The target is a VWFD domain-containing protein from the fish group Percomorphaceae: MNLRRWMLALCFFSVLGKDTCKTYGSGVIQAFTGSAFYVRSNCPFTFARFTHNRVECDITIRRGQNGLLTLIEIIINKVKTVVQNGTVLVEKKRVSLPYDHTYQHIYPYGIYTRLRSSLLPLSVTWHTVAGGLDSFWVRT

The starting binder is an antibody Fv: VH: QVQLVQSGAEVKKPGASVKVSCKAFGYTFTDYGIHWVRQAPGQGLEWVGWIFPTLDVTRYAQKFQGRVTMTRDTSISTAYMELSRLRSDDTAVYYCARFYIGGVPYLDSWGQGTMVTVSS VL: DIQMTQSPSSVSASVGDRVTIACQASQWISSYLNWYQQRPGKAPQLLIYKTSNLASGVPSRFSGSGSGTDFTLTINSLQPEDFATYYCQQSYLGRHTFGGGTKLEIK

Backbone model:
Amino acid sequence: MNLRRWMLALCFFSVLGKDTCKTYGSGVIQAFTGSAFYVRSNCPFTFARFTHNRVECDITIRRGQNGLLTLIEIIINKVKTVVQNGTVLVEKKRVSLPYDHTYQHIYPYGIYTRLRSSLLPLSVTWHTVAGGLDSFWVRT
Amino acid sequence: QVQLVQSGAEVKKPGASVKVSCKAFGYTFTDYGIHWVRQAPGQGLEWVGWIFPTLDVTRYAQKFQGRVTMTRDTSISTAYMELSRLRSDDTAVYYCARFYIGGVPYLDSWGQGTMVTVSS
Amino acid sequence: DIQMTQSPSSVSASVGDRVTIACQASQWISSYLNWYQQRPGKAPQLLIYKTSNLASGVPSRFSGSGSGTDFTLTINSLQPEDFATYYCQQSYLGRHTFGGGTKLEIK
Repeated sequence: MNLRRWMLALCFFSVLGKDTCKTYGSGVIQAFTGSAFYVRSNCPFTFARFTHNRVECDITIRRGQNGLLTLIEIIINKVKTVVQNGTVLVEKKRVSLPYDHTYQHIYPYGIYTRLRSSLLPLSVTWHTVAGGLDSFWVRT
Repeated sequence: QVQLVQSGAEVKKPGASVKVSCKAFGYTFTDYGIHWVRQAPGQGLEWVGWIFPTLDVTRYAQKFQGRVTMTRDTSISTAYMELSRLRSDDTAVYYCARFYIGGVPYLDSWGQGTMVTVSS
Repeated sequence: DIQMTQSPSSVSASVGDRVTIACQASQWISSYLNWYQQRPGKAPQLLIYKTSNLASGVPSRFSGSGSGTDFTLTINSLQPEDFATYYCQQSYLGRHTFGGGTKLEIK
């Protein structure tokens, strides 16, 4: 069992299990603790931030006026993945799926798209619709 | 001082399996990945695969998929590569190498190599 | 898988010469390109990582450049100890690949 301390994030989470942190187009966030709360801001904000085994993870999201997510920004071990405008960018380059980077694999997962890390016990899953993303969750 | 020490040379018949070990010294084993790279006599370097010991995540070269298994025992800082259904063209020196993961991955320390000979 | 094409496959040069070795990736690999030197009978050793960074103890006559798909290794003022085979390697995609090697021979 790893007892590493985390940096503060809006979605508190442990690396100790199969915890899930989710948000939907309504703006409701379901924290790993099971608590739910609402984010009204259209500004980018930190969804998760932590370090595990010297690998840094920082996930930022932004909600648009229509209530859908317009941006997910995932930084793991300094590799930035941006999900925006129906595309996936890795290190500012548009990539096609499936995408098997040394540190992360991004692939279609049913109606969803999933990123799995090679370095962290972490997956990120989202669903793209017209106008944005209607669901997004991080699983450890 | 960083050092990777591999198991000794092996002579095998076609159809057998071989398991090569790579013991790490002088660093925290779970902070780095381990590559396996082979070199047939007179030939170039050929990547076999890698393992991240912390999560037991592996990737194998496509030609070895289904025949190679990479494992580790973190309690003794040792990585293993097992290659099954050996053929004569698997005759090579097999190297392990430490895999830097702080940015662009690269192989910063290599083992001495293990000769595996497959002969009928 | 990304194919790595090295050219030339061998080169003969004299001490003091400038030698350039090319490495081309079949797909974009950012700057995830490393160079290794292998002297006869020895394990390979890291020479250059992330396109242009010299490994510890590597003389400044070695340099690397490039990006995307096209990369070069340059040796200025070739020395007798540079007599080896050189390999490029991409570490961008999960299935890493080496170039075919360039054997540097003394003339």

The site centers on target residues Tyr99 to Tyr103, where a strand runs into a loop. Around them lie a hydrophobic patch at Leu119, Leu120 and Pro121, the polar Asn77, and the charged Arg54, Glu91 and Lys93. Binder residues are marked VH or VL and numbered sequentially along each chain.

Each design is compared with the parent, meaning the best design so far. Every structure and outcome here reflects a computed picture of the interface, and none was measured in a lab.

Q: What happens with isoleucine in place of VH Phe52 and histidine in place of VH Gly102?

A: The pair is predicted to be advantageous, and this design becomes the parent. VH Ile52, in CDR-H2, rests against target Leu119 as the phenylalanine did. In CDR-H3, the glycine only grazed target Tyr103, whereas the histidine lies against target Arg54. Several neighboring contacts also shift, and this comparison cannot divide the credit between the edits.

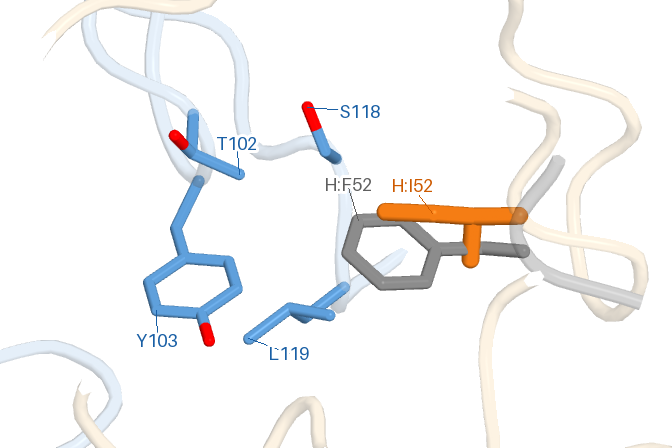
Isoleucine (orange) in place of VH Phe52 (gray), with target Thr102, Tyr103, Ser118 and Leu119 in blue. These views use one predicted model apiece and draw its polar contacts as dashes; the discussion ignores those that don't recur across predictions.

Q: How does asparagine fare in place of VH Val104?

A: It is predicted to be very damaging. This CDR-H3 valine hardly meets target Tyr103, yet with asparagine the model finds no reliable binding arrangement. So slight a contact cannot explain that, though the valine may help shape its own loop.

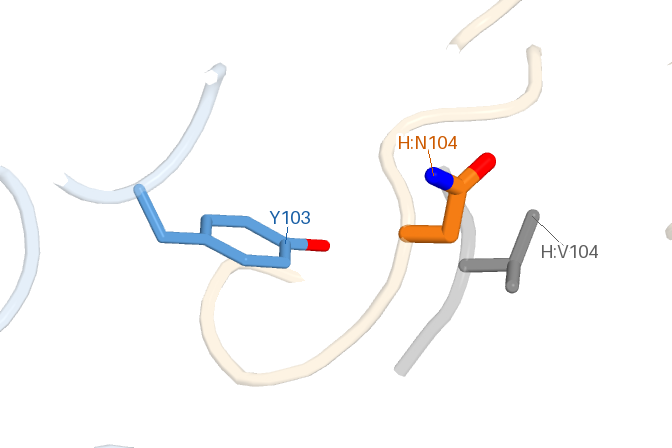
Asparagine in place of VH Val104, overlaid on the parent's pose beside target Tyr103.

Q: What about glutamate in place of VL Trp28, together with lysine in place of VL Tyr32?

A: The predicted effect is strongly negative. In the parent's CDR-L1, the tryptophan leans on target Lys93 and the tyrosine hydrogen bonds to target Glu91. The new charges look complementary on paper, but no convincing complex emerges. Aromatic shape may matter more here than charge pairing, although either edit could be responsible.

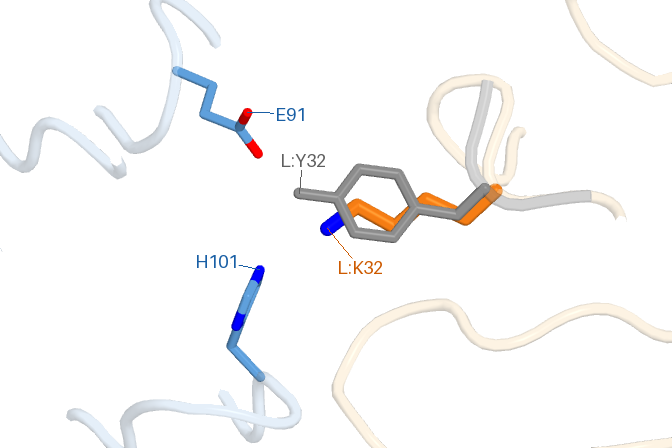
Lysine in place of VL Tyr32, overlaid on the parent's pose near target Glu91 and His101.

Q: What does phenylalanine do in place of VL Leu93?

A: It comes out ahead in the prediction and is carried forward. The leucine, in CDR-L3, sat against target Tyr99. The phenylalanine instead shows a backbone hydrogen bond to target Thr102, and neighboring VL Tyr92 regains backbone bonds to that residue, while some contacts elsewhere fade. The larger ring may settle the loop against the target.

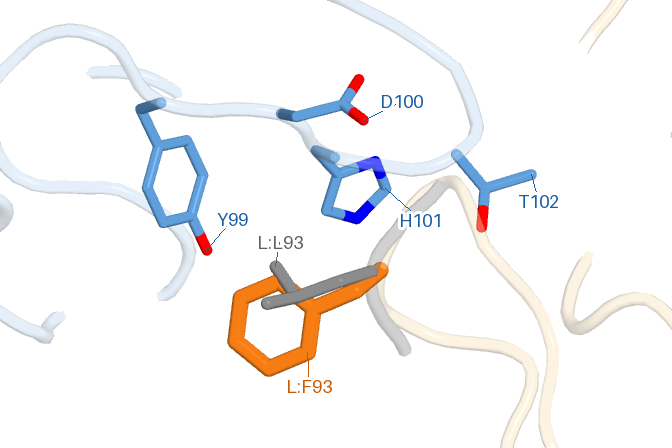
Phenylalanine in place of VL Leu93, with target Tyr99 through Thr102.

Q: What follows from putting glycine back in place of VH His102?

A: The edit is predicted to be tolerated, with no real change, so the parent keeps its histidine. Contact with target Arg54 disappears, while VH Ile101 gains contact with target Tyr103 and VL Tyr32 with target Glu91. These may compensate. The result also hints that VH Ile52 mattered more in the earlier pair.

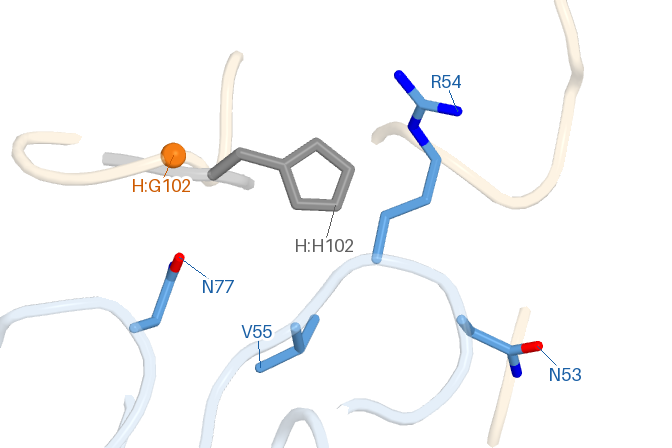
Glycine in place of VH His102, near target Asn53, Arg54, Val55 and Asn77.

Q: And isoleucine in place of VH Gly103?

A: This design comes out far behind in the prediction. The glycine's backbone hydrogen bond to target Tyr103 is lost, and the isoleucine only brushes that residue and target Asn77. VH Ile52 and VH His102 lose their packing too. A branched side chain probably distorts this part of CDR-H3.

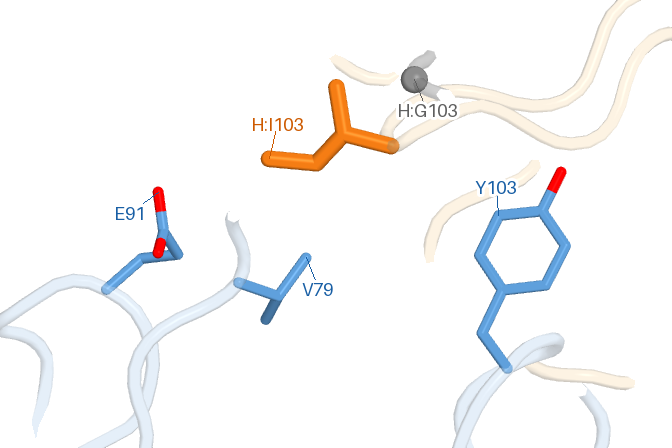
Isoleucine in place of VH Gly103, with target Val79, Glu91 and Tyr103.

Q: How does tyrosine compare in place of VL Trp28?

A: The predicted effect is negative. Tyrosine still lies against target Lys93, so the contacts alone do not explain the drop. Tryptophan's broader ring system may cover the lysine's long side chain better.

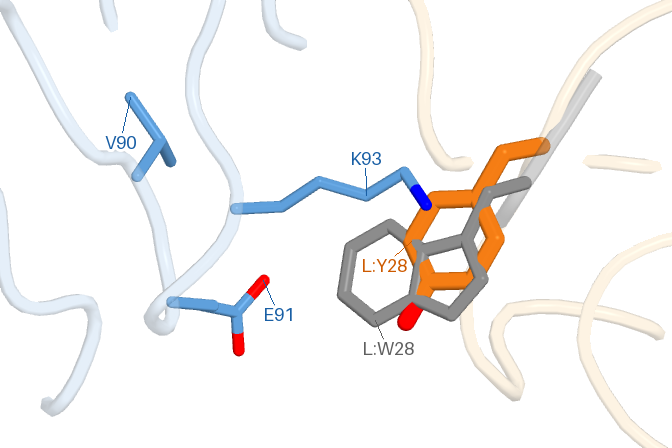
Tyrosine in place of VL Trp28, beside target Val90, Glu91 and Lys93.

Q: What about histidine in place of VL Trp28?

A: It is predicted to destabilize the complex. The small, more polar ring gives up target Lys93 and finds no lasting partner. Together with the tyrosine result, this suggests that the position favors a large aromatic face.

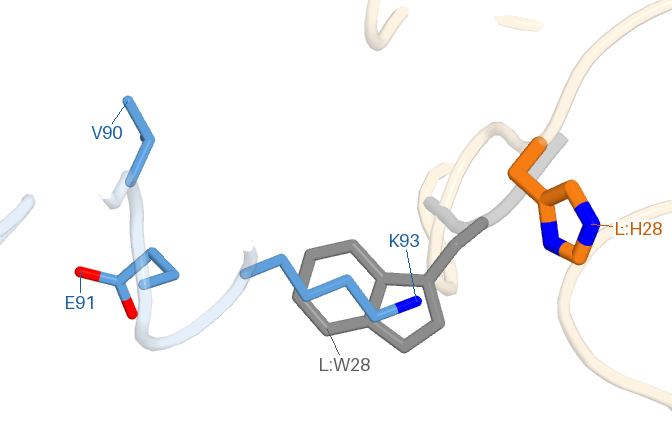
Histidine in place of VL Trp28, beside target Val90, Glu91 and Lys93.

Q: What happens with serine in place of VL Gly94?

A: It is predicted to stabilize the complex greatly, and this design becomes the parent. The glycine held target Asp100 through a hydrogen bond between their backbones. Serine keeps that bond and adds one from its side chain. A small hydroxyl seems well suited to reach the aspartate without crowding CDR-L3.

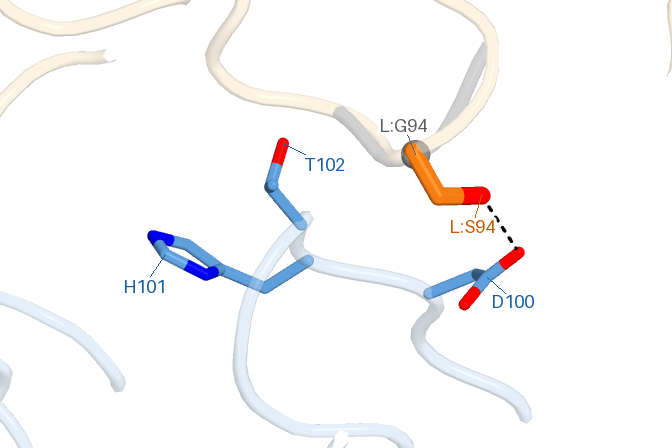
Serine in place of VL Gly94, with target Asp100, His101 and Thr102.

Q: How does histidine fare in place of VH Gly103?

A: It comes out behind in the prediction. The backbone bond to target Tyr103 survives, but despite gains elsewhere, CDR-H2 loses contacts: VH Ile52 with target Leu119, VH Val57 with target Ser118, and VH Arg59 with target Asp100. As with isoleucine, added bulk here appears to shift how the binder sits.

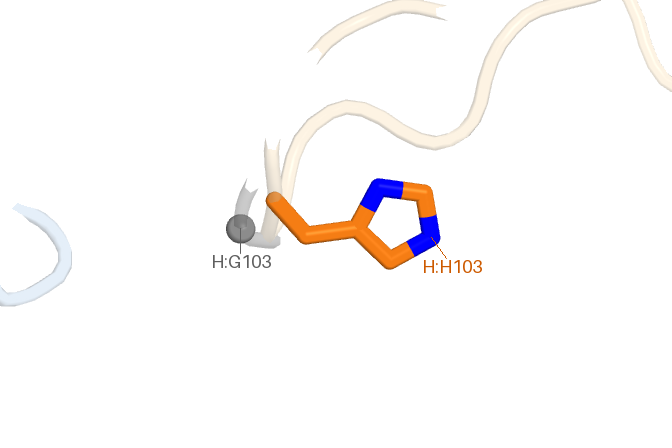
Histidine in place of VH Gly103, with no target residue near enough to be drawn.

Q: What does isoleucine do in place of VH Arg59?

A: The edit is predicted to be damaging. This CDR-H2 arginine forms a salt bridge with target Asp100, while the shorter, uncharged isoleucine makes no consistent contact. The backbone pairing of VL Ser94 with that aspartate also changes. Losing the charge partner is the likely cost.

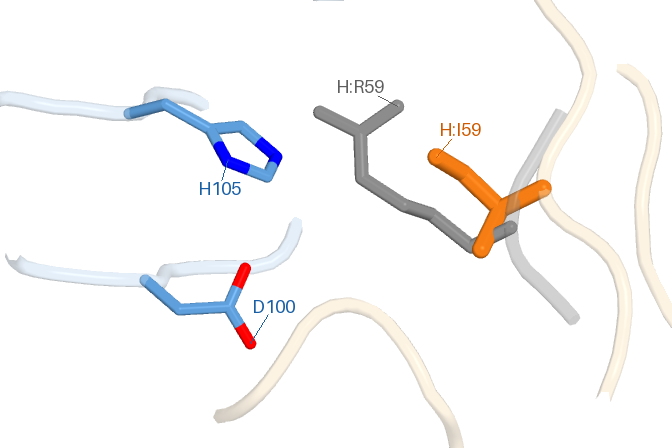
Isoleucine in place of VH Arg59, near target Asp100 and His105.

Q: And tyrosine in place of VL Ser94?

A: The predicted effect is negative. The backbone bond to target Asp100 remains, but the side chain now presses against the aspartate without hydrogen bonding to it. Tyrosine's hydroxyl presumably sits too far out to do the serine's job.

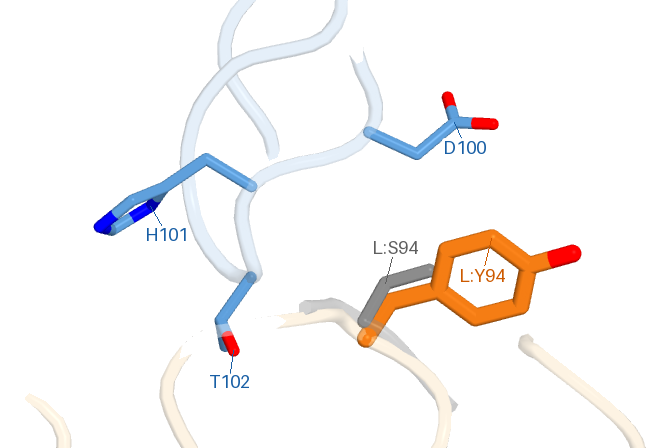
Tyrosine in place of VL Ser94, with target Asp100, His101 and Thr102.

Q: How does isoleucine compare in place of VH Leu55?

A: It comes out level in the prediction, and the parent stays. Both side chains cover target Leu119, Leu120 and Pro121 from CDR-H2, and isoleucine also reaches target Ser118. This greasy patch seems to accept either shape.

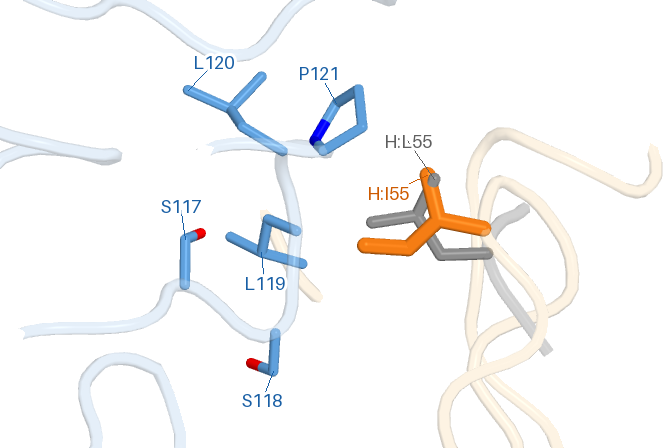
Isoleucine in place of VH Leu55, with target Ser117 through Pro121.

Q: What happens with threonine in place of VH Asp31 and arginine in place of VH Pro105?

A: The pair is predicted to be highly damaging. In CDR-H1, threonine gives up the salt bridge to target Arg54. The arginine keeps the proline's contact with target Tyr103 and adds hydrogen bonds to target Thr102 and Ser118. However, VH Ile101 loses its backbone bonds to target Asn77 and Tyr103, and VH Ile52 leaves target Leu119. The new bonds apparently cannot repay those losses, though neither edit can be blamed alone.

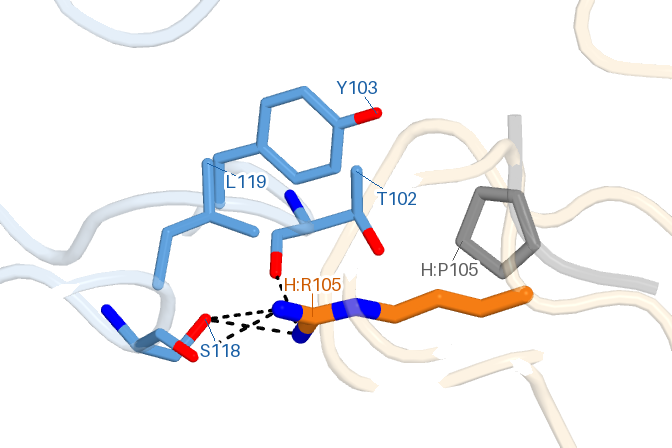
Arginine in place of VH Pro105, with the parent overlaid on the new pose near target Thr102, Tyr103, Ser118 and Leu119.

Q: What about tyrosine in place of VH Pro105?

A: It is predicted to destabilize the complex severely. Tyrosine still meets target Tyr103, but VH Ile101 loses its backbone bond to that residue, and VL Tyr32 no longer rests on target His101. Proline's rigidity may hold CDR-H3 in shape, which would also fit the design with arginine here.

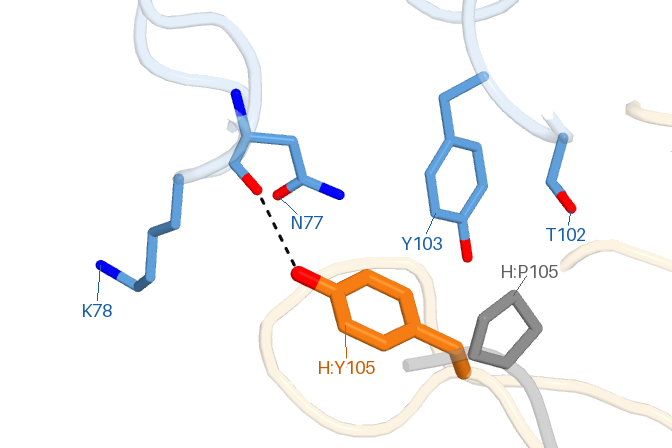
Tyrosine in place of VH Pro105, with target Asn77, Lys78, Thr102 and Tyr103.

Q: What does tryptophan do in place of VH His102?

A: It comes out behind in the prediction. It keeps the contact with target Arg54 and extends to target Val55, so the contacts offer no clear cause. Since glycine is tolerated here, the position may simply have little use for so much bulk.

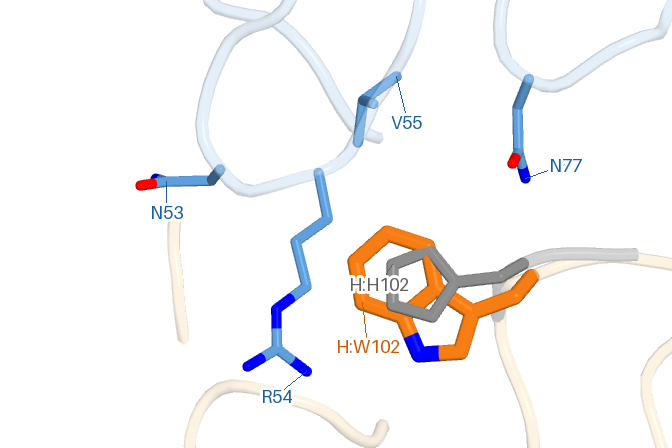
Tryptophan in place of VH His102, near target Asn53, Arg54, Val55 and Asn77.

The best design of the series carries VH Ile52, VH His102, VL Phe93 and VL Ser94. It comes out far ahead of the start in the prediction, with a confidently modelled interface: VH: QVQLVQSGAEVKKPGASVKVSCKAFGYTFTDYGIHWVRQAPGQGLEWVGWIIPTLDVTRYAQKFQGRVTMTRDTSISTAYMELSRLRSDDTAVYYCARFYIHGVPYLDSWGQGTMVTVSS VL: DIQMTQSPSSVSASVGDRVTIACQASQWISSYLNWYQQRPGKAPQLLIYKTSNLASGVPSRFSGSGSGTDFTLTINSLQPEDFATYYCQQSYFSRHTFGGGTKLEIK

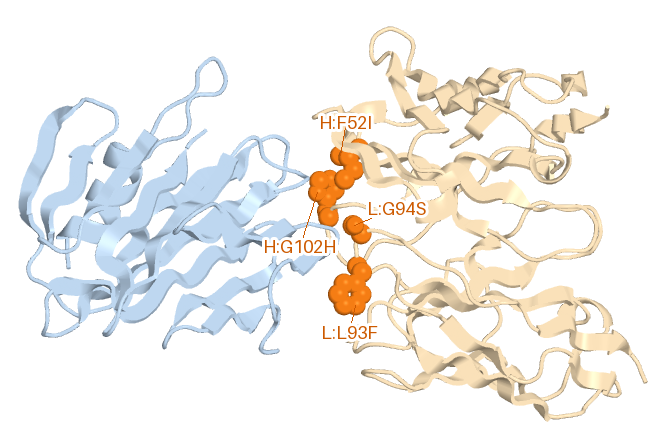
The final complex, with the target in pale blue, the binder in pale orange and side chains that differ from the start as orange spheres.

For this target, the predictions favor a binder that hydrogen bonds along the stretch from Tyr99 to Tyr103. CDR-L3 holds target Thr102 through the backbone of VL residues 91 to 93 and the side chain of VL His96, with phenylalanine preferred to leucine at VL 93. Target Asp100 is best met by a small hydroxyl at VL 94 and a positive charge at VH 59. CDR-H3 engages target Tyr103 largely through its backbone, and does best with VH Gly103, Val104 and Pro105 intact.

Around that core, the predictions favor aliphatic side chains at VH 52 and 55 on the target's Leu119 patch, and tryptophan at VL 28 against target Lys93. The best design also keeps VL Tyr32 and VH Asp31, though neither is tested alone. The edits to avoid are bulky side chains at VH 102, VH 103, VH 105 or VL 94, asparagine at VH 104, smaller rings at VL 28, and trading both CDR-L1 aromatics for charges.